A phenylalanine on a helix, flanked by a methionine and a lysine, marks the site where a nanobody (VHH) meets its target, a DM2 domain-containing protein from Erythrobacteraceae. All structures and binding effects described here are computed, not measured.

Target: MAGKNNALQKPVNVSSELQAVIGVATATRAQVTSKVWEYIKANGLQDSKDKRQINPDAKLGAVVGKDQLSMFKMTAAVSKHLS

Starting nanobody: EVQLVESGGGLVQPGGSLRLSCTTSTSLFRRLDVGWYRQAPGKQRELVASIFDDGSTDYADSMKGRFTISRDNARNTVFLEMNNLTTEDTAVYYCNAMYLVGGEYSGGYWGQGTQVTVSS

Numbering is sequential along each chain, not by antibody convention, and residues are the nanobody's unless marked as the target's. Each trial modifies the reference, which begins as the starting nanobody and is replaced only when predicted binding improves.

Trial 1. Gly35 in CDR1 grazes target Phe72, and Phe52 in CDR2 lies against target Arg52 and Phe72. What follows from Gly35 to Val with Phe52 to Trp?

Prediction: The variant is expected to be a weaker binder. It has no reliable docked position; the larger side chains may crowd target Phe72.

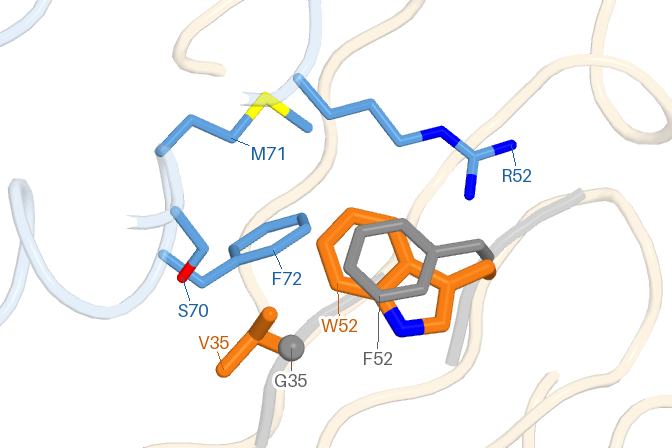
Phe52 to Trp and Gly35 to Val (old gray, new orange), with target Arg52, Ser70, Met71 and Phe72 (blue). These views use one predicted model apiece and draw its polar contacts as dashes; only those that persist from model to model count as bonds in the text.

Trial 2. Asp33 in CDR1 forms a salt bridge with target Arg52 and touches target Met71 and Phe72, while Asp54 in CDR2 has no lasting contact. What about Asp33 to Ile with Asp54 to Glu?

Prediction: Predicted affinity is about the same. Ile33 keeps the hydrophobic contacts and Glu54 pairs with target Arg52, perhaps offsetting the salt bridges lost at positions 33, 53 and 58.

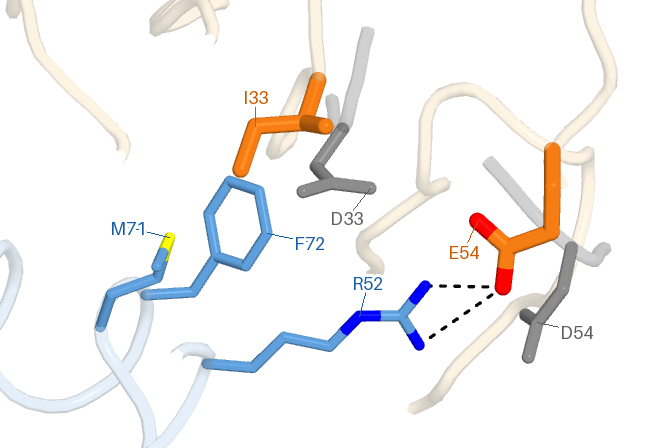
Asp33 to Ile and Asp54 to Glu, with target Arg52, Met71 and Phe72.

Trial 3. Ser50 in CDR2 joins Asp33 and Gly35 around target Phe72. How do Asp33 to Tyr, Gly35 to His and Ser50 to Thr fare together?

Prediction: Predicted binding is weaker. The complex is too uncertain to read contacts from, though added bulk is a plausible cause.

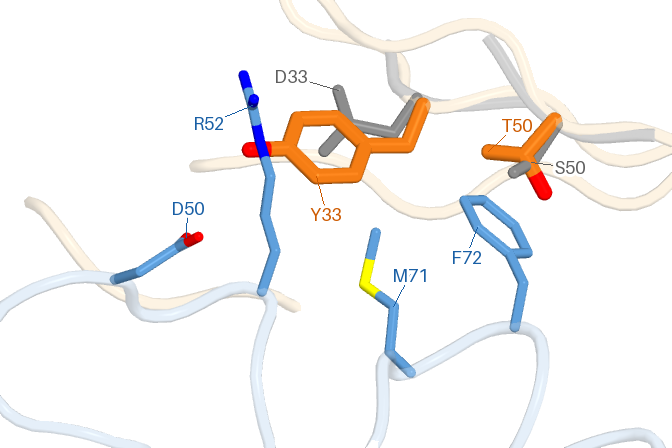
Asp33 to Tyr and Ser50 to Thr, overlaid on the reference pose, with target Arg52, Met71 and Phe72.

Trial 4. Ser50 and Phe52 both meet target Phe72, and Gly108 in CDR3 brushes target Thr33. What comes of Ser50 to Val, Phe52 to Asp and Gly108 to Tyr?

Prediction: Predicted binding hardly changes. Val50 still meets target Phe72, Asp52 keeps only target Arg52, and Tyr108 lies against target Thr33 and hydrogen-bonds to target Thr75. Gains and losses may cancel.

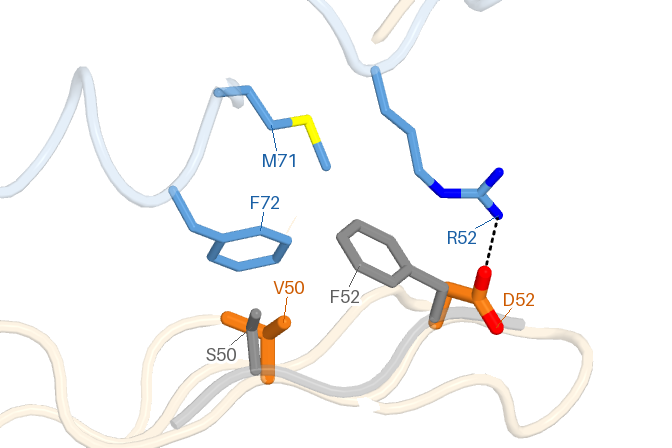
Phe52 to Asp and Ser50 to Val, with target Arg52, Met71 and Phe72.

Trial 5. Asp53 in CDR2 makes a salt bridge with target Arg52. What does Asp53 to Ile do?

Prediction: The variant is predicted to bind more tightly and becomes the reference. Ile53 has no stable partner on the target, so contacts do not explain the gain. Possibly it relieves repulsion among Asp33, Asp53 and Asp54.

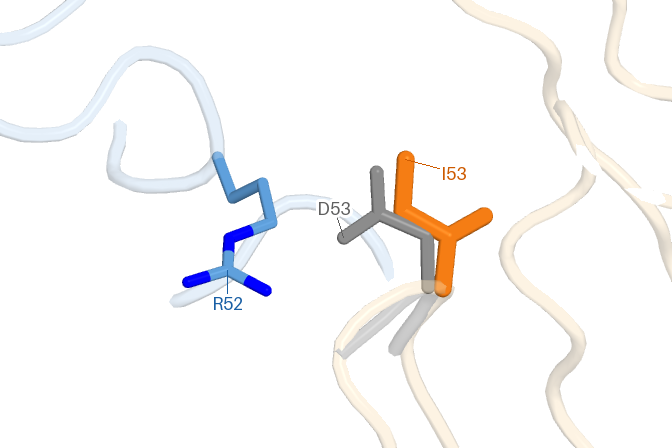
Asp53 to Ile, with target Arg52.

Trial 6. Glu104 in CDR3 only skims target Lys41 and Gln46. What is the effect of Glu104 to Ser?

Prediction: Predicted affinity stays level. Serine skims the same residues, suggesting that the negative charge contributes little here.

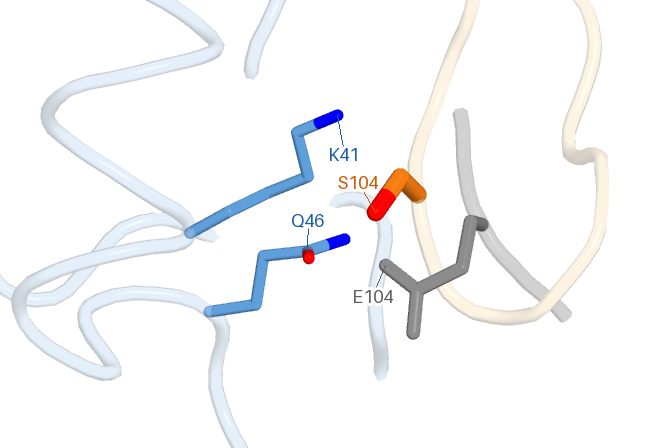
Glu104 to Ser, with target Lys41 and Gln46.

Trial 7. Tyr105 in CDR3 rests against the target's Trp37, Lys51, Arg52 and Met71. How does Tyr105 to Asp fare?

Prediction: This nanobody is predicted to bind more weakly. Asp105 loses those contacts and merely grazes target Lys41. A short, charged side chain is probably a poor replacement for a ring on this partly hydrophobic surface.

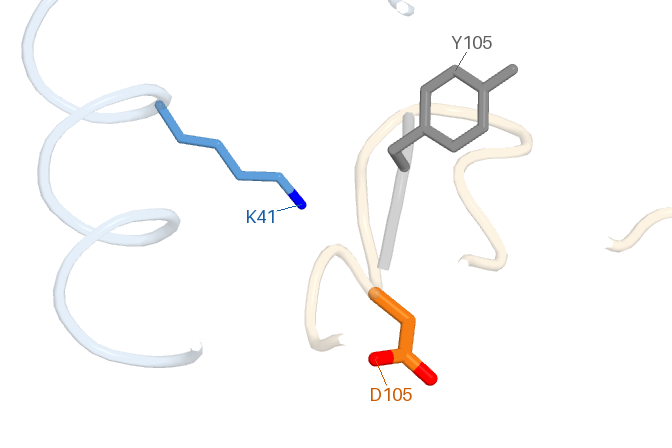
Tyr105 to Asp, with the reference overlaid on the new pose, beside target Lys41.

Trial 8. Ser50 touches target Phe72, Asp58 in CDR2 pairs with target Lys73, and Met98 in CDR3 contacts target Trp37, Met71 and Phe72. What about Ser50 to Phe, Asp58 to Arg and Met98 to Tyr?

Prediction: Predicted affinity is much lower. No dependable complex emerges. Arg58 may repel target Lys73 and the new rings may not fit, but these effects cannot be separated.

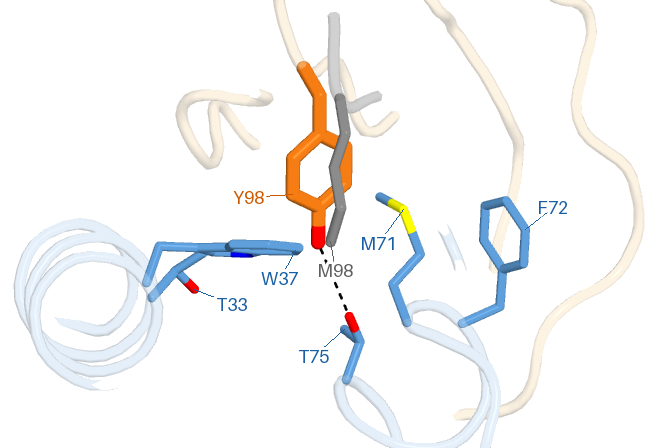
Met98 to Tyr, with target Trp37, Met71 and Phe72.

Trial 9. In the current reference, Asp33 lies against target Met71 and Phe72, and Gly103 in CDR3 brushes target Lys51. What follows from Asp33 to Leu with Gly103 to Tyr?

Prediction: A weaker binder is expected. Its placement is uncertain, and either the lost acid or a less flexible CDR3 could be responsible.

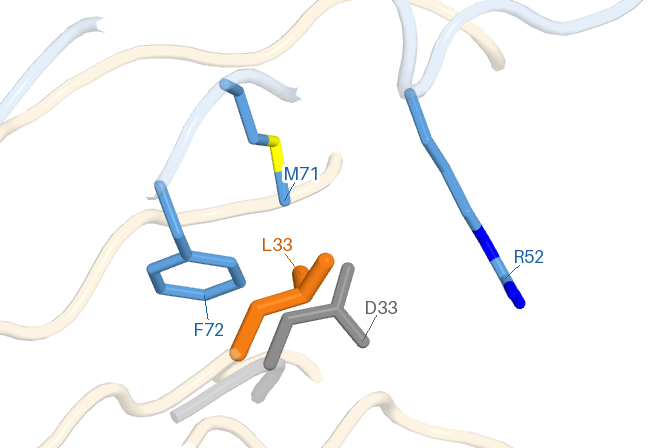
Asp33 to Leu, with target Arg52, Met71 and Phe72.

Trial 10. Ser50 sits against target Phe72. What does Ser50 to Ala do?

Prediction: Predicted binding is essentially unchanged. Alanine keeps the contact, so the hydroxyl appears dispensable.

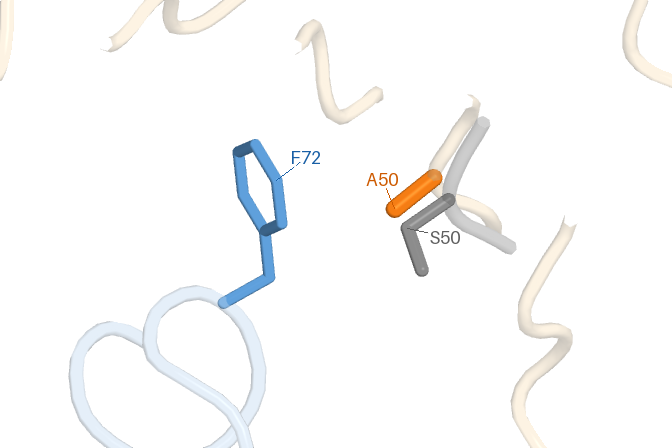
Ser50 to Ala, with target Phe72.

Trial 11. Asp58 pairs with target Lys73, Glu104 skims target Lys41 and Gln46, and Gly108 grazes target Thr33. What comes of Asp58 to Glu, Glu104 to Tyr and Gly108 to Ser?

Prediction: Predicted binding is much stronger, and all three substitutions enter the reference. Glu58 keeps the salt bridge, lies along target Lys73 and hydrogen-bonds to target Ser70. Tyr104 meets target Lys41, while Ser108 remains marginal. Nearby, Leu100 gains target Met71 as Tyr105 leaves target Arg52 and Met71. Glutamate's longer reach may help, although no substitution is isolated.

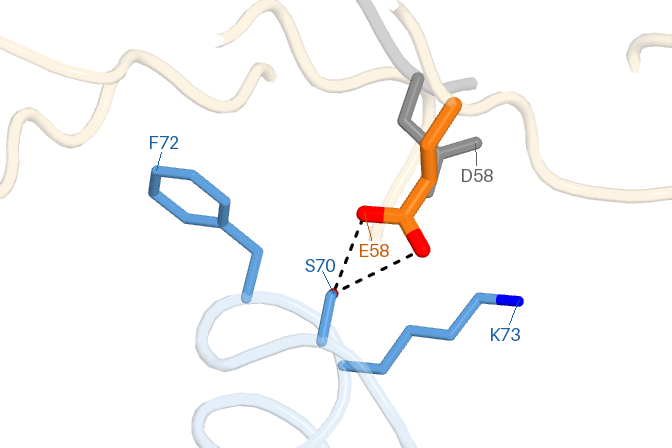
Asp58 to Glu, with target Ser70, Phe72 and Lys73.

Trial 12. Glu58 holds target Ser70 and Lys73; in CDR3, Asn96 brushes target Phe72 and Leu100 contacts target Lys51, Arg52 and Met71. How do Glu58 to Gln, Asn96 to Leu and Leu100 to Ala fare?

Prediction: The variant is predicted to bind far more weakly. Neutral Gln58 loses the salt bridge, Ala100 makes no lasting contact, and Asp33 no longer pairs with target Arg52. These losses apparently outweigh Leu96's new packing against target Phe72 and Thr75.

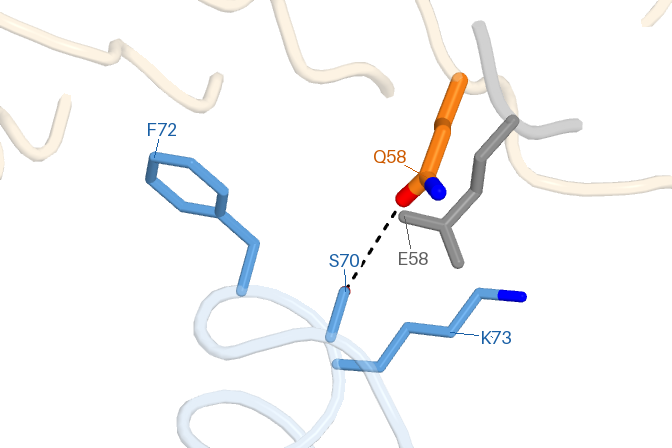
Glu58 to Gln, with target Ser70, Phe72 and Lys73.

Trial 13. Asp33 pairs with target Arg52 and touches target Met71 and Phe72. What is the effect of Asp33 to Ala?

Prediction: Predicted affinity is far lower. Ala33 reaches only target Phe72, and Leu100 loses target Met71. Both charge and size may matter, since the tolerated isoleucine of trial 2 retains more packing and has Glu54 to supply a salt bridge.

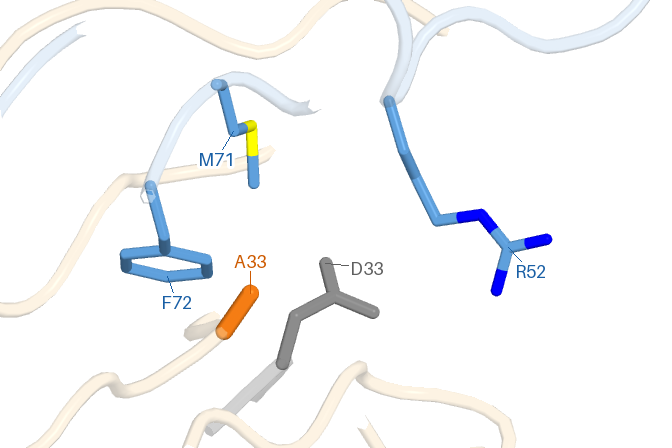
Asp33 to Ala, with target Arg52, Met71 and Phe72.

Trial 14. Arg31 in CDR1 has no stable contact, and Tyr105 now rests on target Thr33 and Trp37. What about Arg31 to Lys with Tyr105 to Phe?

Prediction: Predicted affinity is higher, making this the reference. Lys31 remains unengaged and Phe105 keeps the same partners, so contacts leave the gain unexplained. A ring without a hydroxyl may be easier to bury, but either substitution could contribute.

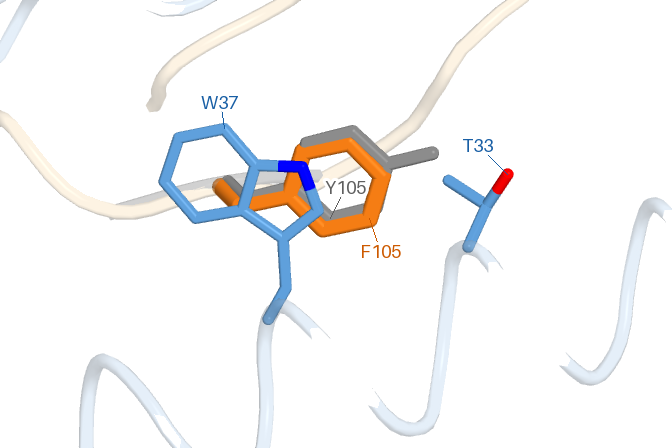
Tyr105 to Phe, with target Thr33 and Trp37.

Trial 15. In this reference, Tyr104 lightly touches target Gln46 and Lys51. What does Tyr104 to Trp do?

Prediction: A comparable binder is expected. Trp104 settles against target Lys41, a peripheral contact that seems to add little.

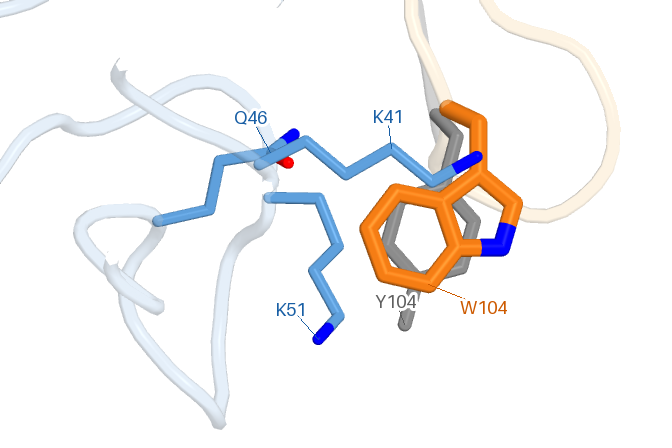
Tyr104 to Trp, with target Lys41, Gln46 and Lys51.

Trial 16. Phe52 contacts target Arg52 and Phe72, Tyr104 skims target Gln46 and Lys51, and Phe105 rests on target Thr33 and Trp37. What follows from Phe52 to Met, Tyr104 to Asn and Phe105 to Asn?

Prediction: Predicted binding is much weaker. Met52 keeps its partners, Asn104 grazes target Lys41, and Asn105 retains only target Trp37. Losing the ring at 105 is a likely contributor, given trial 7, though the other substitutions may share the cost.

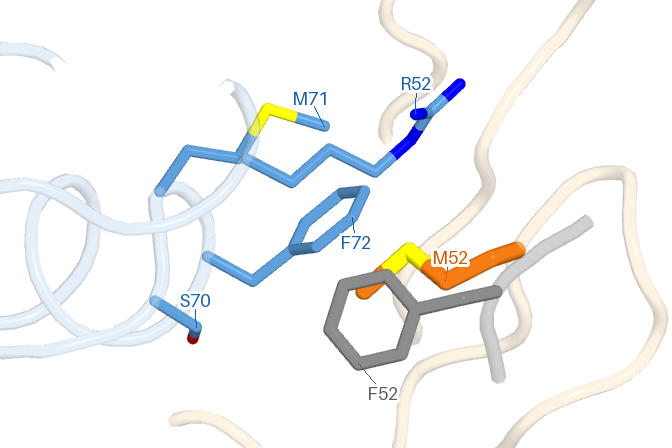
Phe52 to Met, with target Arg52, Ser70, Met71 and Phe72.

Trial 17. Gly35 makes only glancing contact with target Phe72. How does Gly35 to Met fare?

Prediction: The variant is expected to be a far weaker binder. It cannot be docked reliably, like the variants carrying valine or histidine here. Glycine probably leaves room that the target's ring needs.

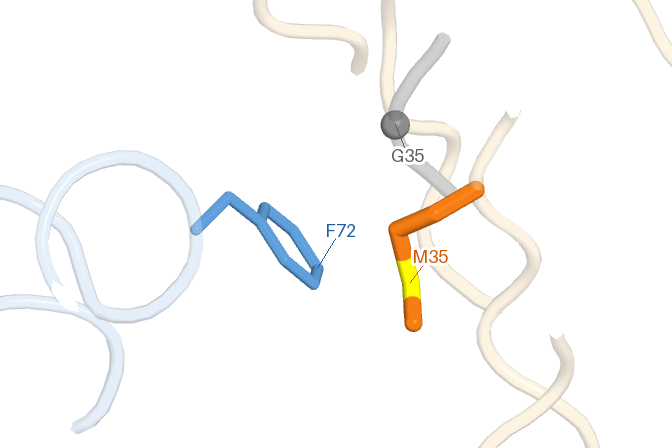
Gly35 to Met, with target Phe72.

The best design is the reference from trial 14, predicted to bind much more tightly than the start, with a confidently modelled interface. It carries Arg31 to Lys, Asp53 to Ile, Asp58 to Glu, Glu104 to Tyr, Tyr105 to Phe and Gly108 to Ser.

Final nanobody: EVQLVESGGGLVQPGGSLRLSCTTSTSLFRKLDVGWYRQAPGKQRELVASIFIDGSTEYADSMKGRFTISRDNARNTVFLEMNNLTTEDTAVYYCNAMYLVGGYFSGSYWGQGTQVTVSS

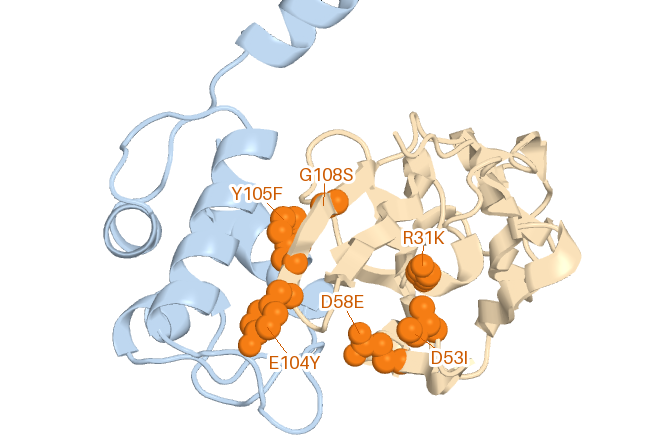
The final complex, with the target pale blue, the nanobody pale orange and the substituted side chains as orange spheres.

The predictions favor a binder that surrounds target Phe72 without crowding it. Framework Tyr37 and Leu47 join Phe52 and Met98 around the ring, with glycine at 35 and a small residue such as serine or alanine at 50. Acids suit the flanking positive charges: Asp33 for target Arg52, and Glu58 for target Lys73 and nearby Ser70. Not every salt bridge helps, however, as isoleucine is preferred to aspartate at 53.

In CDR3, the favored design places Leu100 against target Met71 and an aromatic ring at 105 against target Trp37, while position 104 tolerates variety. The changes to avoid are bulk at 35, alanine at 33 and small polar residues at 105. Combined substitutions also caution against removing the acid at 58, shortening Leu100 or adding rings at 50 and 98.